# Single substitutions in a minibinder against an Acidilobus PadR-like regulator

The target was a PadR-like family transcriptional regulator from Acidilobus, possibly a single domain of it.

Target sequence: MLDMKGGLLRGLATFMILAELAERPKCGYEIGKDISQKVGGKLPPGYVYVMLSMLEKKGLVESSPIGERKKEYRITEKGIDFLIEHEQHIDKVIALLREVEGVARSLRYSRLQKSGGLREGEPSQS

Starting binder: MYKLSEKELEKIFTNPEKELLKLAKNLGEEELKEVIKQIIEKVKKSDLSPFEKFMIFLNLLDFAIEDPDVFEEILDAMEEVVKKLQ

Co-folded model of the target and the binder:
Amino acid sequence: MLDMKGGLLRGLATFMILAELAERPKCGYEIGKDISQKVGGKLPPGYVYVMLSMLEKKGLVESSPIGERKKEYRITEKGIDFLIEHEQHIDKVIALLREVEGVARSLRYSRLQKSGGLREGEPSQS
Amino acid sequence: MYKLSEKELEKIFTNPEKELLKLAKNLGEEELKEVIKQIIEKVKKSDLSPFEKFMIFLNLLDFAIEDPDVFEEILDAMEEVVKKLQ
Repeated sequence: MLDMKGGLLRGLATFMILAELAERPKCGYEIGKDISQKVGGKLPPGYVYVMLSMLEKKGLVESSPIGERKKEYRITEKGIDFLIEHEQHIDKVIALLREVEGVARSLRYSRLQKSGGLREGEPSQS
Repeated sequence: MYKLSEKELEKIFTNPEKELLKLAKNLGEEELKEVIKQIIEKVKKSDLSPFEKFMIFLNLLDFAIEDPDVFEEILDAMEEVVKKLQ
């Protein structure tokens, strides 16, 4: 089950991949590493490469060989346009995740109150 | 036309991240789109908790990013689930 740190990573990996490549071209390993460091979670093995394959099919990224079995990926103009055009979708996903986080927090406090587990010094709730 | 079996659905409900990745590796674009639509429908009708439904829909987003209609459908489903969490 996704926690809040991992949930954004796994639900938005495609957008994060495009954002990483908008900074500079990278190989798949660098992309996965940089994303994992920024969000503090890990993607399943091969997730980044599957997403890169999908993005390349659609022309949002392209690859060049940089070694015998390594590729360097870069965002295309179409990929940049895609990020700009989908800003509202990204905002919507973020808003929905914030709502779920709020509900989970509320449920945790409710469970603690029912069990008598409230602790001195907790913030008051309205 | 690809149709999900009951066993495949159970696996997706249990570990959506892993199972969706397998499907994305093995299916063409149109087949994957069909499968995603099937998953949305089956999750909506399932007995899963709202939180479990939300997490499955969230995982679907990465696989529908290039299809605006499917992406919007997933977002709508997620919004409906959030209303039920209140």

All structures and all effects on binding were computed predictions, not measurements.

## 1. E17Y

The substitution E17Y, in helix 2 of the binder, was predicted to weaken binding. The glutamate had formed a salt bridge with target R10 and rested against P44 and Y47. Tyrosine still touched R10, reached M51 and hydrogen-bonded to Y47, but it gave up P44 and, being neutral, the salt bridge. Binder L21 and F63 also lost contact with target Y47 and M51, respectively. A new salt bridge from binder E66 to target K78 did not make up the difference, so a negative charge beside R10 appeared more useful than a ring. The starting design remained the running best.

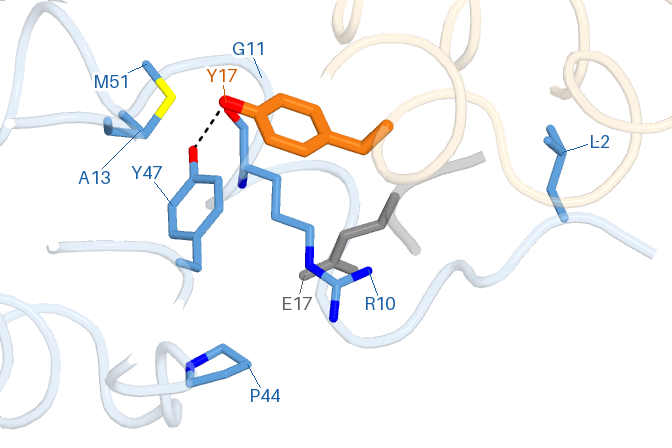
E17Y near target R10, P44, Y47 and M51, with the old side chain in gray, the new one in orange and target residues in blue. Throughout, dashed lines are the polar contacts of just the one model drawn; some don't hold up in repeat predictions, and the text doesn't count them.

## 2. F71Y

With F71Y, in binder helix 5, the modelled interface improved. Phenylalanine had lain against target F15 and H89, and tyrosine kept both partners. Elsewhere, binder N59 came into contact with target R10, while binder M55 left target L2 and binder D62 lost a backbone hydrogen bond to target T14. The added hydroxyl may have suited a partly polar site beside a histidine, but it formed no identified hydrogen bond, and the contacts did not clearly explain the gain. This candidate became the running best.

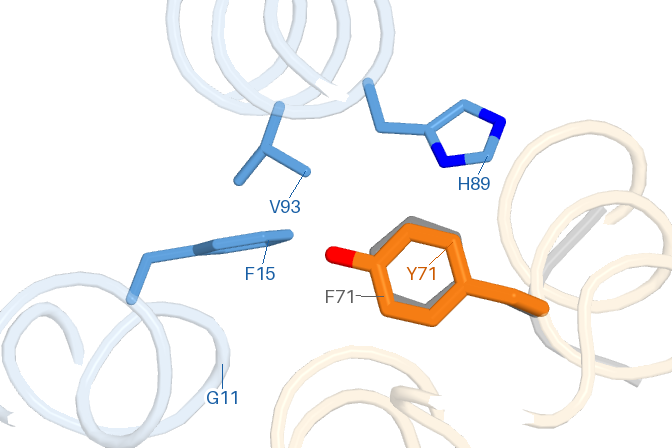
F71Y beside target F15, H89 and V93.

## 3. Y71M

Y71M, at the same binder position, ranked worse than the running best. Methionine touched target H86 in place of F15 and H89. Binder L58 also lost target L97 and binder N59 lost target R10, although the backbone hydrogen bond from binder D62 to target T14 returned. Both aromatic residues had engaged the F15 and H89 rings, which suggested that a flat, rigid side chain fitted here better than a flexible one. Y71 was retained.

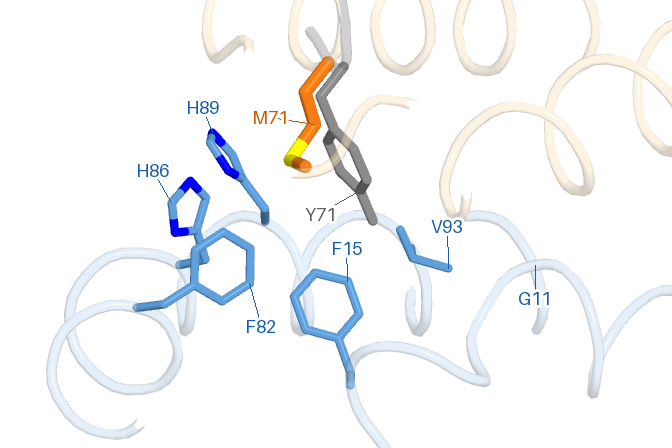
Y71M among target F15, F82, H86 and H89.

## 4. K25R

K25R, in binder helix 2, left predicted binding essentially unchanged. Lysine had leaned against target V50, and arginine did the same. Both offer a flexible hydrocarbon stem with a positive tip, and the stem was probably what met the valine, leaving the guanidinium group with nothing to add. The running best kept K25.

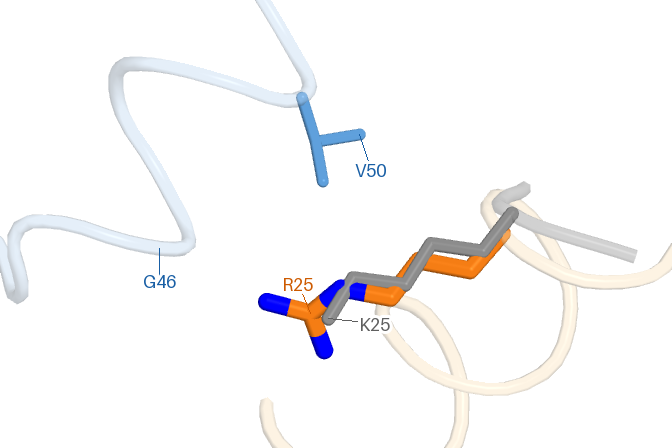
K25R next to target G46 and V50.

## 5. E79R

The charge reversal E79R, in binder helix 5, scored below the running best. Glutamate had made a salt bridge with target K92 and touched L96. Arginine preserved the L96 contact but placed a positive charge close to the lysine. Binder E72 took up a salt bridge with target K92 instead, without rescuing the candidate. Exchanging attraction for repulsion was the likely cost, and E79 stayed.

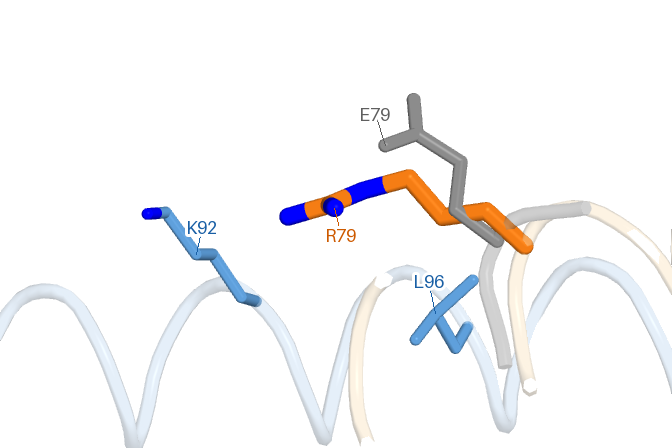
E79R facing target K92 and L96.

## 6. L75A

After L75A, also in binder helix 5, the modelled interface deteriorated sharply. Leucine had sat against target H89 and K92, where it could cover the histidine ring and the nonpolar part of the lysine. The alanine candidate could not be placed on the target with confidence, so its contacts could not be interpreted. A methyl group was plausibly too small to support this part of the interface, though that remained uncertain. The substitution was dropped.

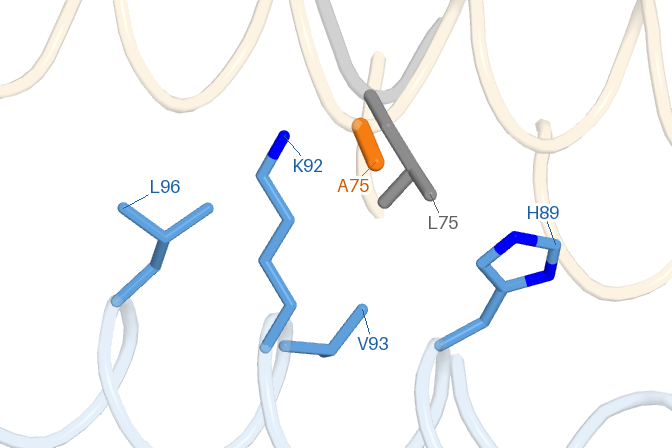
L75A with target H89, K92, V93 and L96.

## 7. K25F

K25F, in binder helix 2, was predicted to weaken binding. The contact between lysine and target V50 disappeared, and the phenylalanine only grazed target K57. Lysine and arginine had both reached V50, so the rigid ring may have been unable to follow the path of those flexible chains. Greater hydrophobicity was of no evident use without a surface to cover. K25 was kept.

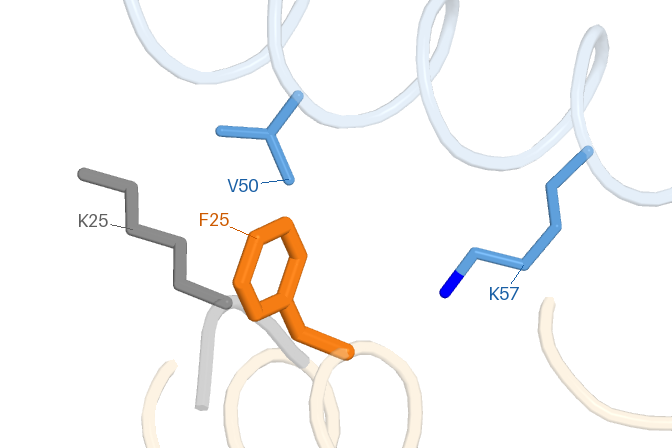
K25F near target V50 and K57.

## 8. L75S

The candidate carrying L75S, in binder helix 5, ranked far worse than the running best. Serine touched target K92 and hydrogen-bonded to it, but did not reach H89 as leucine had. Binder E72 lost both its hydrogen bond and its packing with H89 as well. Gains elsewhere, including a salt bridge from binder D76 to target K92, did not compensate. Together with the alanine result, this suggested that the position needed nonpolar bulk more than an extra polar bond. L75 remained.

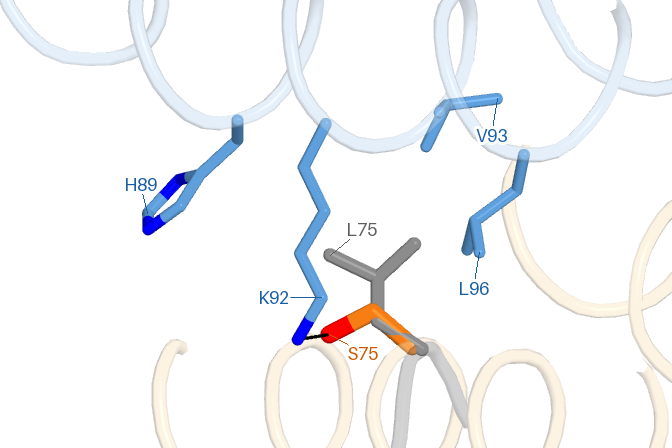
L75S opposite target H89, K92, V93 and L96.

## 9. L75V

L75V, in the same binder helix, scored below the running best, though by less than alanine or serine had. Valine kept the contact with target K92 but fell short of H89, and binder E72 again came away from that histidine. The series was consistent with a need for both hydrophobicity and reach, with valine supplying some of the bulk and only leucine spanning both target residues. Leucine was carried forward.

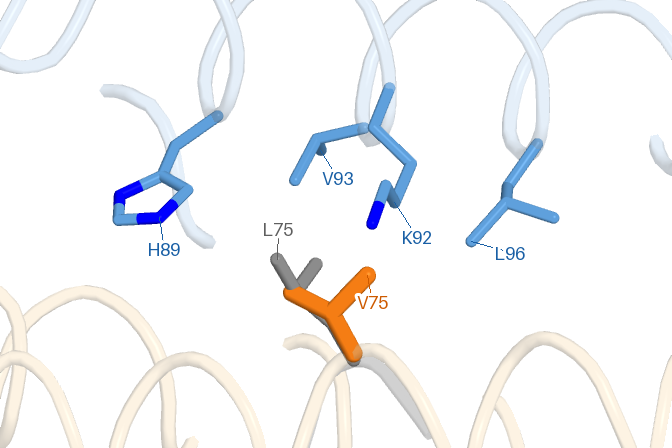
L75V alongside target H89, K92, V93 and L96.

## 10. L21A

With L21A, in binder helix 2, the modelled interface deteriorated. Leucine had been seated against target Y47 and V50, whereas alanine only brushed them. Binder K25, a helical turn away, also lost V50. A new contact between binder I65 and target L55 did not offset this. The shorter side chain probably left the hydrophobic patch poorly covered, and the running best was unchanged.

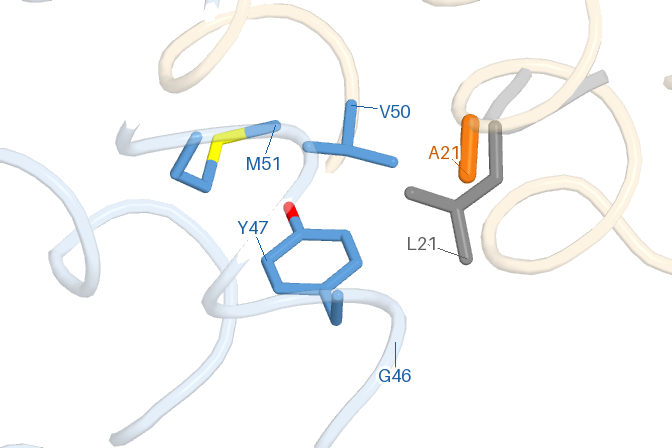
L21A over target Y47, V50 and M51.

## 11. L21M

L21M, at the same binder position, ranked about level with the running best. Methionine kept target Y47 and traded V50 for G46. Unlike alanine, it seemed large enough to cover a comparable piece of surface, which implied that nonpolar size mattered more here than exact shape. With no predicted advantage, it was not adopted.

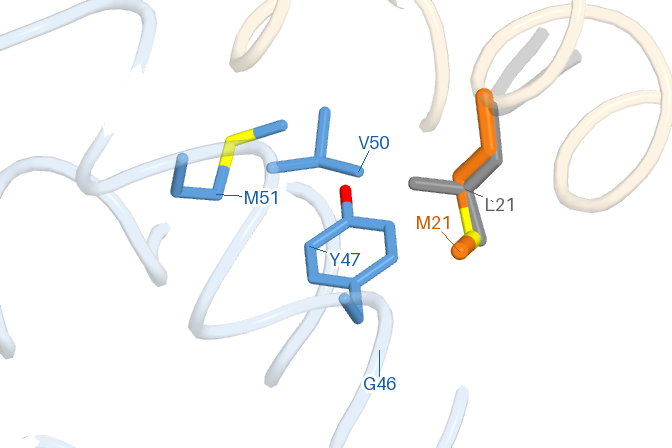
L21M by target G46, Y47 and V50.

## 12. I65A

I65A, in the binder loop between helices 4 and 5, was predicted to weaken binding. Isoleucine had nestled against target T14, F15 and F82, and alanine kept T14 and F82 but lost F15. Nearby, the hydrogen bonding of binder D62 to target T14 rearranged, and D62 replaced binder N59 against target R10. The branched side chain probably filled the space between the target's phenylalanines better than a methyl group could. I65 was retained.

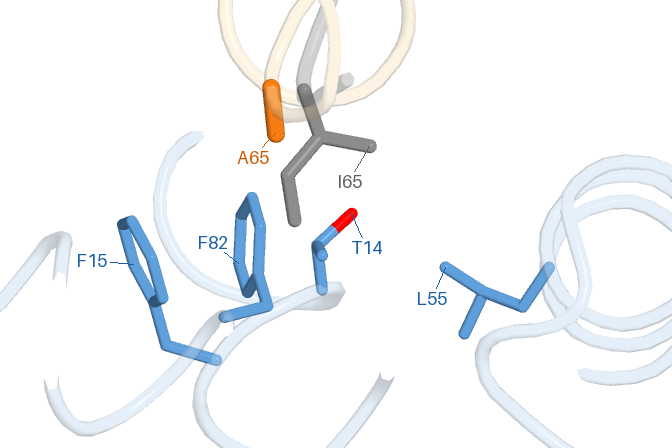
I65A against target T14, F15 and F82.

## 13. L32F

L32F, in binder helix 3, ranked worse than the running best. Leucine had made only glancing contact with target M54, and phenylalanine had no consistent partner on the target. So small a change in contacts hardly explained the result. The ring may have disturbed the binder's own packing, but that was conjecture, and L32 stayed.

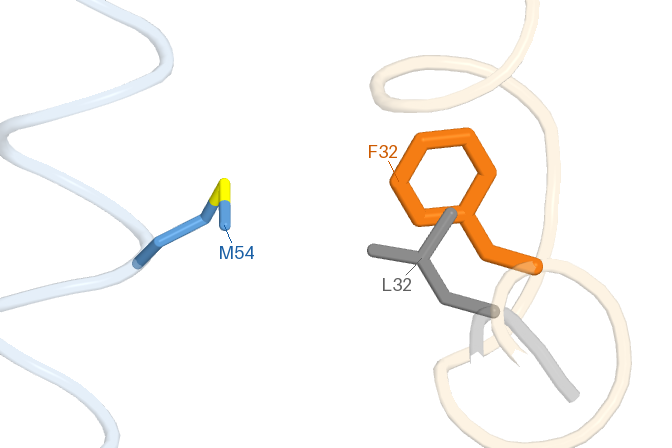
L32F in the vicinity of target M54.

## 14. E66F

For E66F, in the binder loop next to I65, the modelled interface improved greatly. Glutamate had touched only target K58, without forming a salt bridge to it. Phenylalanine kept K58 and added M54, L55, L60 and F82. These residues made a largely hydrophobic pocket, which a ring could occupy without the cost of burying a charge, and that probably accounted for the gain. It outweighed some losses elsewhere, including binder F63 leaving target M54 and binder Y71 leaving target F15. The candidate, now carrying F71Y and E66F, became the running best.

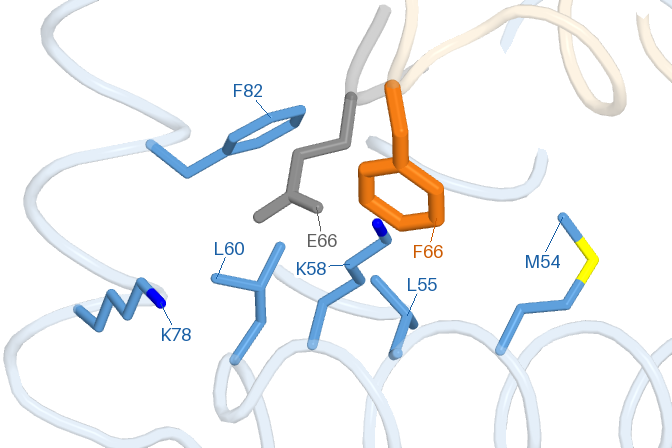
E66F with target M54, L55, K58, L60 and F82.

## 15. E72F

E72F, in binder helix 5, scored far below the running best. Glutamate had lain against target H89 and hydrogen-bonded to it. Phenylalanine could not make that bond and found no stable contact with the target. The position appeared to call for a polar partner for the histidine, with no pocket to receive a ring. The result echoed L75S and L75V, in which the same hydrogen bond had been lost. E72 was kept.

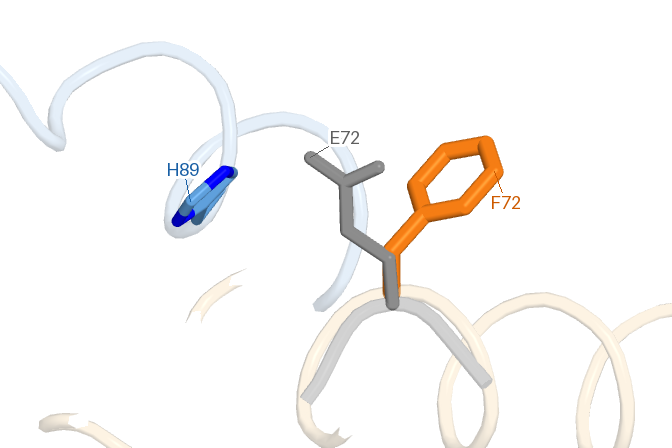
E72F near target H89.

## 16. M55N

M55N, in binder helix 4, was predicted to strengthen binding. Methionine had no consistent target contact in the running best, and asparagine only skimmed target L2. The larger changes lay elsewhere: binder F54 gained target L2, binder D62 settled against target T14, and binder L75 lay against target H89. Meanwhile binder E17 lost target Y47, and D62 lost its hydrogen bond to the backbone of target A13. A smaller, polar side chain may have let its neighbours fit more closely, but the contacts gave no firm explanation. The candidate became the running best.

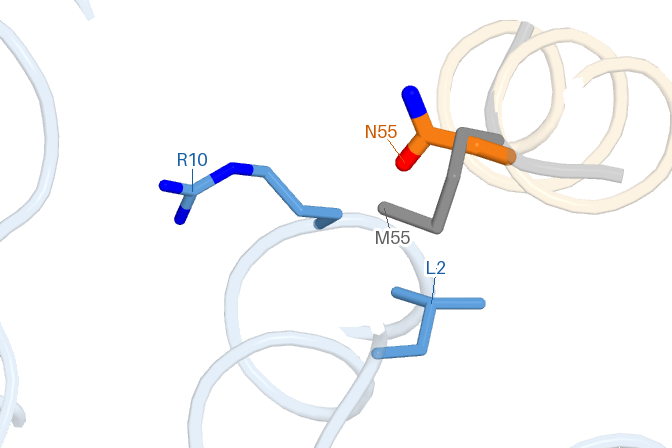
M55N close to target L2 and R10.

## 17. L58K

The candidate with L58K, in binder helix 4, ranked worse than the running best. Leucine had fitted against target G7, R10, G11 and L97. Lysine kept G7 and L97 and hydrogen-bonded to the G7 backbone, but lost R10 and G11. Binder L61 and D62 picked up G11, while D62 lost its packing against target T14. Glycines leave a shallow hollow on a helix, which leucine probably filled well, whereas lysine brought a positive charge into the neighbourhood of R10. L58 was retained.

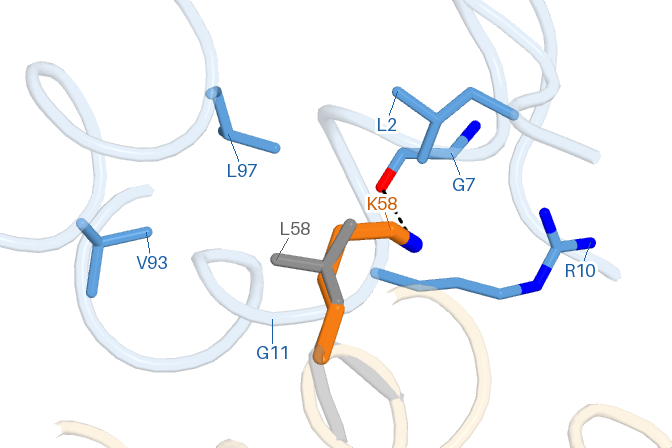
L58K among target G7, R10, G11 and L97.

## The final design

The best design overall was the candidate from trial 16, which combined F71Y, E66F and M55N. It ranked far better than the starting design, and its interface was predicted with confidence. E66F had given the largest single step.

Final binder: MYKLSEKELEKIFTNPEKELLKLAKNLGEEELKEVIKQIIEKVKKSDLSPFEKFNIFLNLLDFAIFDPDVYEEILDAMEEVVKKLQ

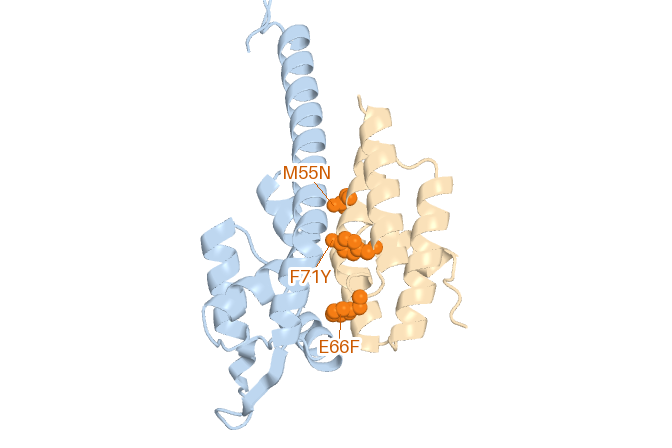
The whole final complex, with the target in pale blue, the binder in pale orange and the side chains that differ from the start as orange spheres.

## What the predictions favored against this target

The predictions favored well-fitted nonpolar side chains at several sites. These were an aromatic ring at binder position 66 for the pocket of target M54, L55, L60 and F82, and leucine at binder 75 across target H89 and K92. They also included isoleucine at binder 65 against target T14, F15 and F82, leucine at binder 58 over target G7 and G11, and leucine or methionine at binder 21 against target Y47. Binder position 71 did best with a ring beside target H89, tyrosine ahead of phenylalanine.

Glutamates were preferred where they had a specific partner: binder E17 with target R10, E72 with target H89, and E79 with target K92. Binder position 25 accepted lysine or arginine, and position 55 did better with asparagine than with methionine. Binder D62 hydrogen-bonded to target T14 and Y47, and binder F51, F54 and V82 covered the target helix running from L96 to L107, but these positions were never varied, so their importance was inferred from contacts alone.

The changes to avoid, according to the predictions, were shortening the hydrophobic side chains at binder 21, 65 and especially 75, and placing positive charge beside target K92 or in the hollow near R10. Aromatic rings were also disfavored where they displaced a polar pairing or found nothing to cover, as at binder 17, 25, 32 and 72. Adding a ring paid off only where the target offered a hydrophobic pocket for it.